# Redesigning a minibinder for a phage gp6-like head-tail connector protein

The starting design was an 81-residue helical minibinder that laid its first and third helices against a helical stretch near the C-terminus of the target, a phage gp6-like head-tail connector protein.

Target sequence: MKLEDIKIYLRIDGDEEDGLLNTMMAAGEEYIRSAVGAYDDTDPTAQVLLAAIVQNMYDNRELMQSEQQTKKRIEYTFQSIILQLRMKYELKKEETET

Starting design: SRLAKEVARLALELFAEAERRLRAAVEDPGISFEDVKNSIAQGLDRLREIAGEDRLARRFVRIAEEEFAKLIAQFEEEKNQ

Here is the predicted structure of the unmutated complex.
Amino acid sequence: MKLEDIKIYLRIDGDEEDGLLNTMMAAGEEYIRSAVGAYDDTDPTAQVLLAAIVQNMYDNRELMQSEQQTKKRIEYTFQSIILQLRMKYELKKEETET
Amino acid sequence: SRLAKEVARLALELFAEAERRLRAAVEDPGISFEDVKNSIAQGLDRLREIAGEDRLARRFVRIAEEEFAKLIAQFEEEKNQ
């Protein structure tokens, strides 16, 4: 998923926040890899999850929150999708390990 | 396997229900948090029964158990604040 896709999703014009958005995308991808065990950039479900995480970070960017508080908010909001992706990727591993 | 896919579908349905019930128990003192936890354990038992001896389905049950435990812990922490 590219920066321009995120900007379209968030309806952001201009380049003033590109650095912030790139940082949020990197943090979101790292969160997905930690929680799910992998991040498949070609998977539409994973792409939607990343976009939703970045939107959450962006909408809450004016809050003075710790990294831990931010992580808990994301976990609280996206737990069902994480479960879905964990099982989906475990199925993929089984199919490739035959 | 069909059993693994059935376990996955049911786990997602049970997870959504568990979240709704845990949230309700945090917000309403009249709803027993322990009763909700017990019903989640019963749902996990049903997943184990469906999985039987199927290797992938049992892996899905283990994943579900881990995520349900995290869900319960998160709401338990919120309830105690």

On helix 1, the binder's Ala8, Ala11, Leu12 and Phe15 covered target residues from Gln79 to Met87. On helix 3, its Leu56, Phe60 and Ile63 packed between the target's Arg86 and Glu94, flanked by salt bridges.

All structures and binding effects here were computed, and none is an experimental result. Each design was built on the best one so far, called the reference, and compared with it. Replacements always refer to the binder.

## R23K/G30S/F75E

R23K/G30S/F75E left predicted affinity about the same. The binder's Lys23 packed on the target's Tyr76 and its Glu75 hydrogen-bonded to that tyrosine, where neither original residue had held a steady contact. Loop position 30 stayed off the interface. The added contacts brought no evident benefit, and the starting design remained the reference.

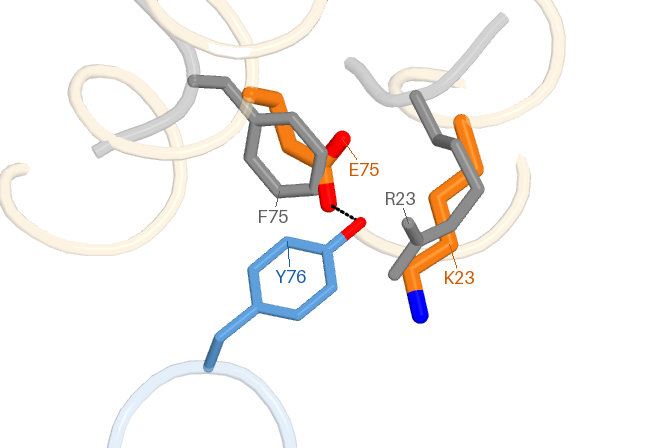
R23K and F75E beside the target's Tyr76, with old side chains in gray, new ones in orange and target residues in blue. Only one of the repeated predictions is pictured each time, with dashes for its possible hydrogen bonds; only those that persist from model to model count as bonds in the text.

## A8T/L56V/E67R

With A8T/L56V/E67R, predicted binding hardly moved. The binder's Thr8 reached the target's Leu91 as well as Met87, while the shorter Val56 lost Glu90 and Leu91. Reversing the charge at binder position 67 traded a salt bridge with the target's Arg86 for one with its Glu75, leaving like charges close together. Gains and losses may have cancelled.

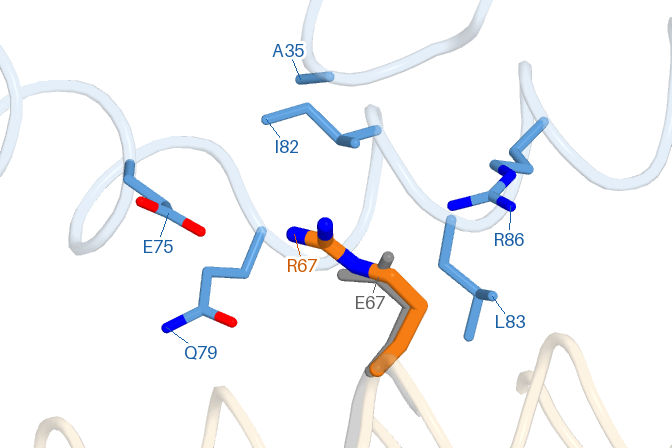
E67R near the target's Glu75, Leu83 and Arg86.

## E19M/E67K/L71Y

E19M/E67K/L71Y underperformed badly in silico. The binder's Glu19 and Leu71 had only grazed the target's Tyr76 and Gln79, respectively, and Lys67 removed the acid that paired with the target's Arg86. No reliable pose emerged, so contacts could not explain the loss. Since arginine had been tolerated at 67, positive charge alone seemed an unlikely cause.

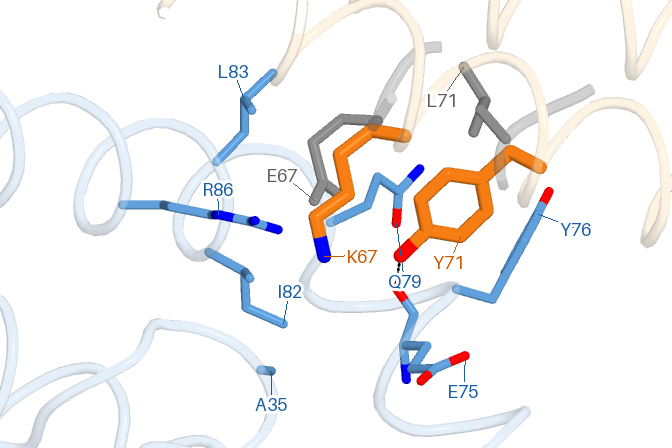
E67K and L71Y with the target's Tyr76, Gln79, Leu83 and Arg86.

## F60L/E67F

Predicted affinity rose with F60L/E67F. The binder's Leu60 kept the contacts phenylalanine had made with the target's Met87, Glu90 and Leu91. Its Phe67 gave up the salt bridge to the target's Arg86 and packed on Ile82 and Leu83. An aromatic ring plausibly suited that nonpolar patch better than a carboxylate, although neither replacement was tested alone. This design became the reference.

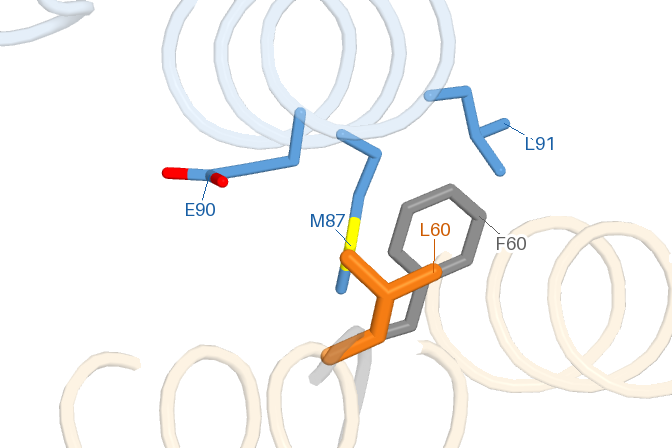
F60L against the target's Met87, Glu90 and Leu91.

## I63L/A64L/E77M

I63L/A64L/E77M was predicted to bind worse. The binder's Leu63 still packed on the target's Arg86 and Glu90, and its Leu64 reached Leu83. However, Met77 could not keep the salt bridge to the target's Lys72, and the binder's Phe67 slipped off Ile82. Either loss could have outweighed the new packing.

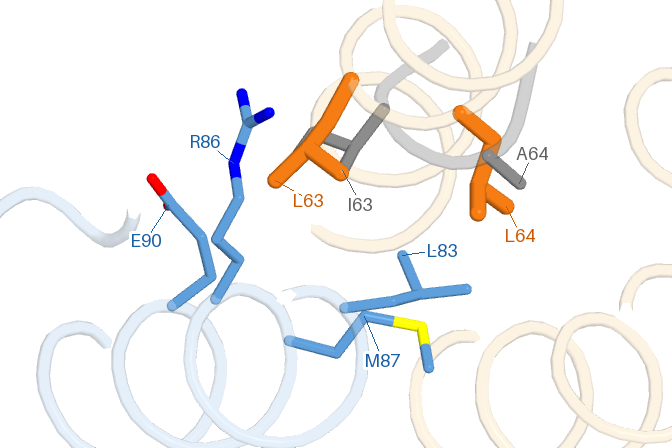
I63L and A64L facing the target's Leu83, Arg86, Met87 and Glu90.

## A8V/F67Y

A8V/F67Y made little difference to predicted affinity. The binder's Tyr67 covered the target's Ile82 and Leu83 just as phenylalanine had, suggesting that either ring would serve. Val8 added packing on the target's Leu91, but the binder's Leu60 lost it.

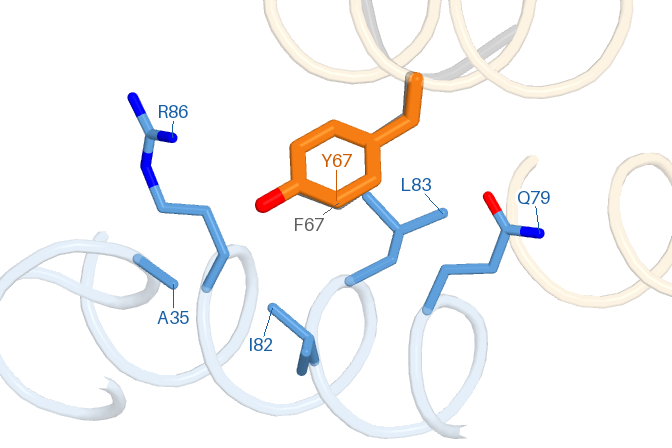
F67Y beside the target's Ile82 and Leu83.

## A8I/R58K/Q74H

A8I/R58K/Q74H performed on a par with the reference in silico. The binder's Ile8 packed on the target's Met87, as alanine had, and position 58 remained out of contact. Its His74 kept glutamine's packing on the target's Tyr76 but dropped the hydrogen bond to Gln79, which therefore looked dispensable.

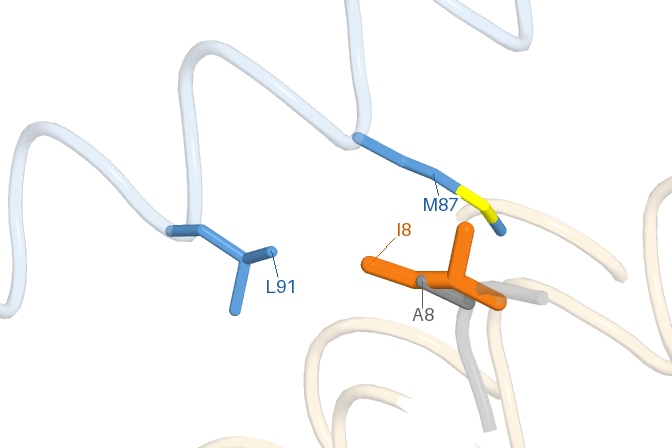
A8I near the target's Met87 and Leu91.

## R59Y/A64P/L71E

For R59Y/A64P/L71E, predicted affinity fell sharply, and the complex could not be modelled with confidence. Tyrosine removed the charge with which the binder's Arg59 had bridged to the target's Glu90 and Glu94. Proline, a helix breaker, landed within helix 3, and Glu71 put an acid where leucine had brushed the target's Gln79. Any of these could have been responsible.

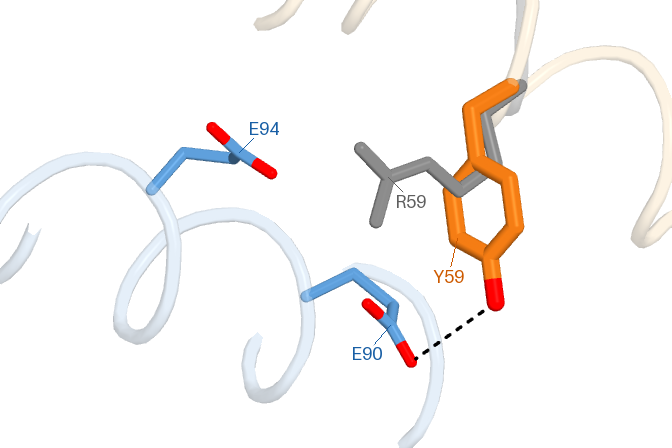
R59Y with the target's Glu90 and Glu94.

## K5R/A11L/E19H

Predicted affinity held steady with K5R/A11L/E19H. The binder's Arg5 kept lysine's packing on the target's Leu91 and added a salt bridge to Glu95, perhaps too exposed to be worth much. Leu11, though larger than alanine, still only skimmed the target's Met87, and His19 made no lasting contact.

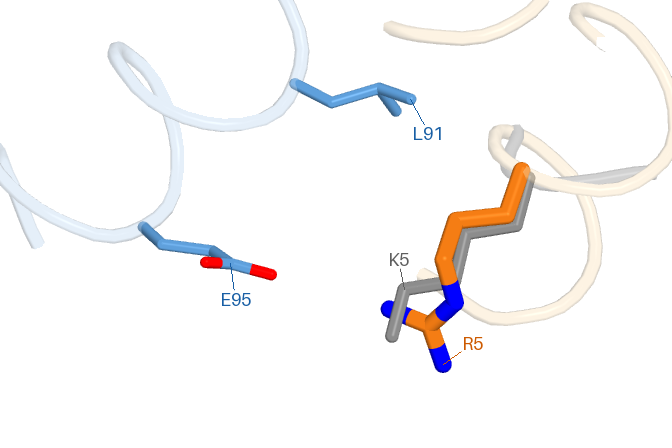
K5R beside the target's Leu91 and Glu95.

## F15M/L60K/F75W

F15M/L60K/F75W was predicted to bind far worse, and the binder shifted on the target. Its Met15 lay on the target's Gln84 and Met87, whereas phenylalanine had covered Gln79, Ser80 and Leu83. Its Lys60 left the target's Leu91 and formed salt bridges with Glu90 and Glu94, while Trp75 found no steady partner. A charge at this nonpolar position may have pulled the helices out of register, though the change at 15 could also have contributed.

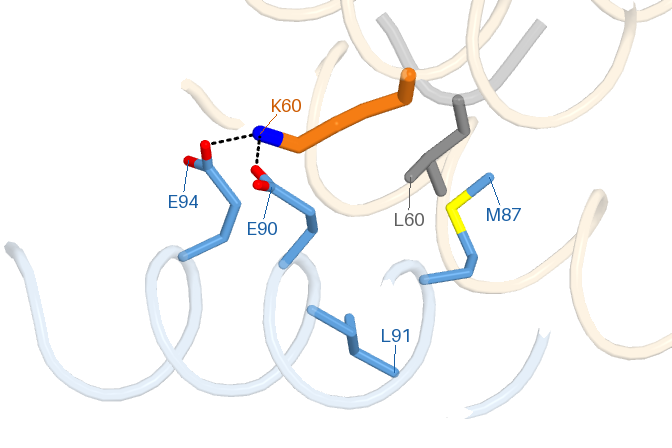
L60K among the target's Met87, Glu90, Leu91 and Glu94.

## R55Q/L56F

R55Q/L56F neither raised nor lowered predicted affinity appreciably. Binder position 55 had no steady contact in this reference or after the replacement. The larger Phe56 packed on the target's Glu90 as well as Glu94, but the binder's Arg59 lost its bridge to Glu94, possibly offsetting the gain.

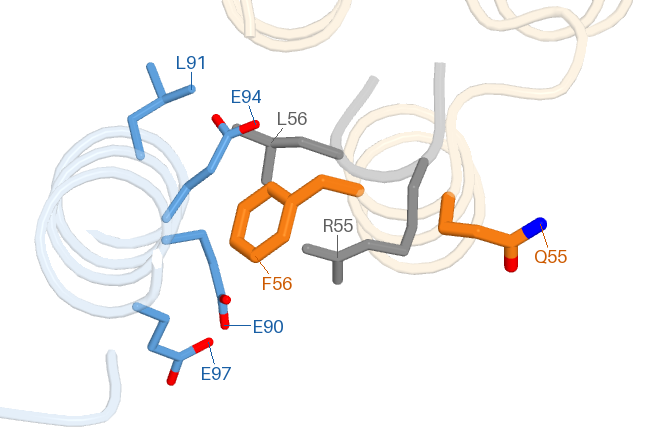
R55Q and L56F near the target's Glu90, Leu91 and Glu94.

## F15H/A64L/Q74H

F15H/A64L/Q74H outperformed the reference in silico and took its place. The binder's His15 retained ring packing on the target's Gln79 and Leu83 and hydrogen-bonded to Gln79, a bond that position 74 gave up. Leu64 only grazed the target's Leu83 and Met87, while the binder's Glu19 and Arg23 gained hydrogen bonds to the target's Tyr76.

A64L and Q74H had each appeared earlier in designs that did not improve. That made histidine's mix of a flat ring and polar nitrogens at 15 an attractive explanation, though an unproven one.

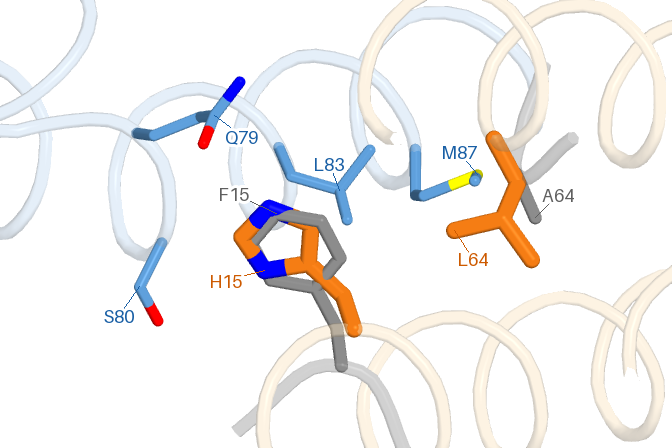
F15H and A64L with the target's Gln79, Ser80, Leu83 and Met87.

## R23K/E78L

After R23K/E78L, predicted affinity was essentially unchanged. The binder's Lys23 lost arginine's hydrogen bond to the target's Tyr76, and position 78 had no steady contact as either residue. The bond from position 23 apparently contributed little.

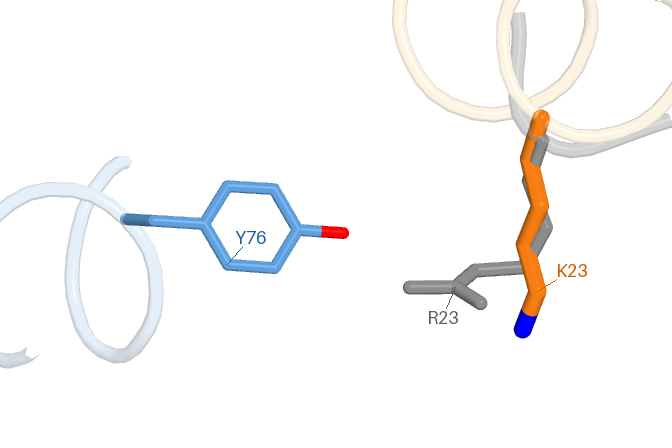
R23K next to the target's Tyr76.

## E53N/F75E/K79A

E53N/F75E/K79A was predicted to bind about as well as the reference. The binder's Glu75 packed on the target's Tyr76, as phenylalanine had, and added a hydrogen bond, while its Glu19 switched from Tyr76 to the target's Ser80. Binder positions 53 and 79 stayed clear of the interface.

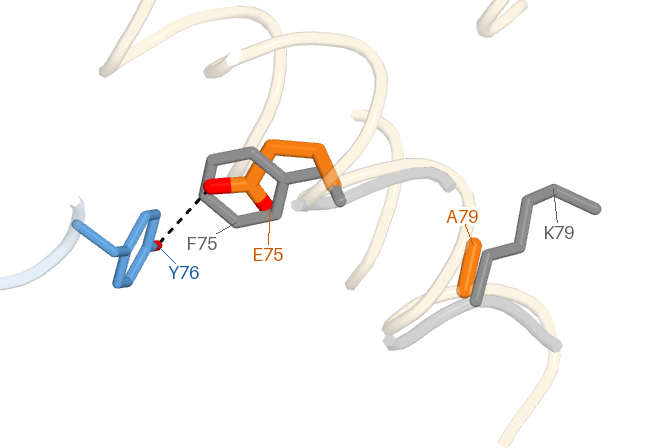
F75E and K79A, shown with the target's Tyr76.

## D54H/F68I/F75E

Predicted affinity increased with D54H/F68I/F75E, which became the reference. The binder's Glu75 again packed on and hydrogen-bonded to the target's Tyr76, but it had done so in the previous design without a gain. Neither His54, in a loop, nor Ile68, in helix 3, made steady target contact. The contacts thus did not explain the improvement, which may have come from changes within the binder.

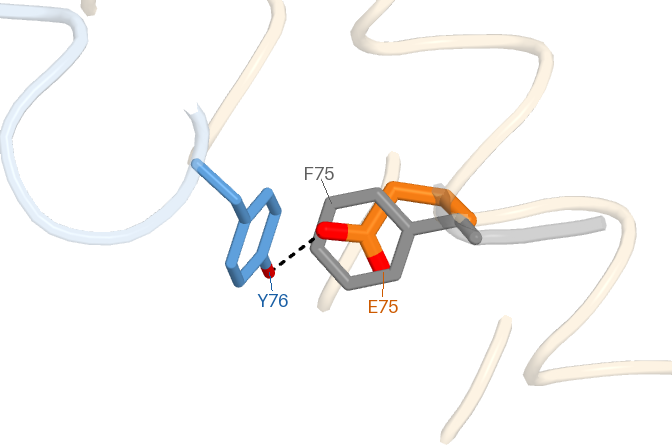
F75E against the target's Tyr76.

## A8R/L56H/L60Y

A8R/L56H/L60Y underperformed in silico. The binder's Arg8 and Tyr60 kept their predecessors' contacts, including the target's Met87, while His56 held on to the target's Glu94 but lost Glu90. All these replacements added polarity, and crowding a methionine with polar groups may have been costly.

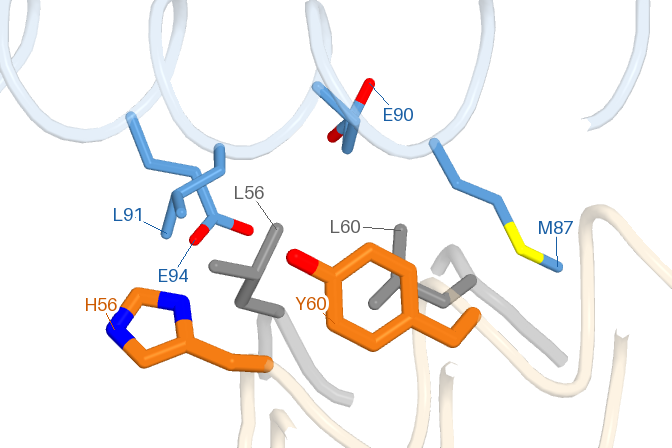
L56H and L60Y near the target's Met87, Glu90, Leu91 and Glu94.

## A4I/R55A/F67V

Predicted affinity was lower for A4I/R55A/F67V. The binder's Ile4 packed on the target's Leu91, but its Lys5 lost that contact. Ala55 removed a salt bridge to the target's Glu94 that was present in this reference, and Val67 touched Leu83 but no longer reached Ile82. The latter loss fit the idea that this patch preferred a large ring, though the replacements were not separated.

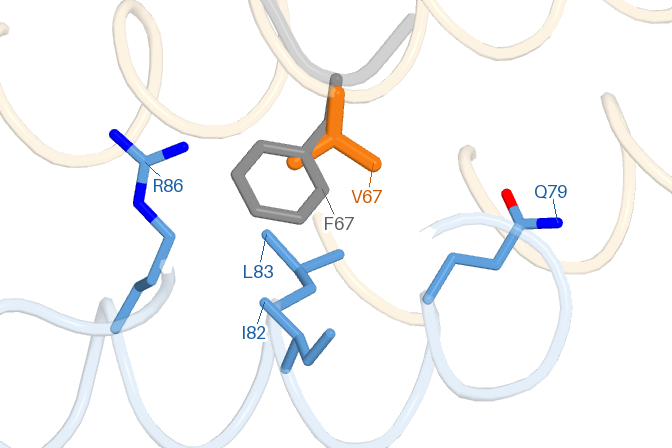
F67V facing the target's Ile82 and Leu83.

## The final design

The best design carried F15H/D54H/F60L/A64L/F67/F68I/Q74H/F75E, where F67 is the phenylalanine introduced by E67F. It was predicted to bind far better than the start, with a confidently modelled interface.

Final sequence: SRLAKEVARLALELHAEAERRLRAAVEDPGISFEDVKNSIAQGLDRLREIAGEHRLARRLVRILEEFIAKLIAHEEEEKNQ

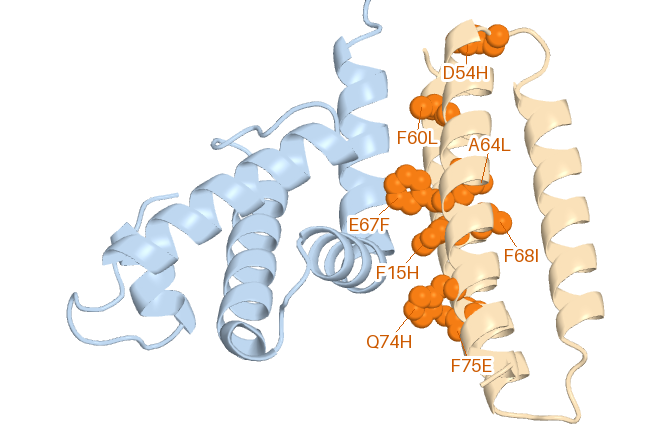
The final complex, with the target in pale blue, the binder in pale orange and side chains that differ from the start as orange spheres.

## What this target wants

The predictions favored nonpolar coverage of the target's Ile82, Leu83 and Met87. On the binder, that meant phenylalanine or tyrosine at 67 and leucine at 60, supported by Leu12 and Ile63. Position 8 accepted small or branched uncharged side chains.

Around that core, they favored a polar ring at binder position 15, able to pack on the target's Leu83 and hydrogen-bond to Gln79. The binder's Arg55 and Arg59 complemented the target's acidic Glu94 and Glu90. Its Arg23, His74 and Glu75 met the target's Tyr76, though extra contacts there did not reliably raise predicted affinity.

Replacements to avoid, judging from designs that each changed several residues, included lysine or tyrosine at binder position 60, arginine at 8, valine at 67, proline within helix 3 and loss of Arg59. Both designs that replaced the binder's Leu71 also lacked a reliable pose, so the predictions favored keeping it.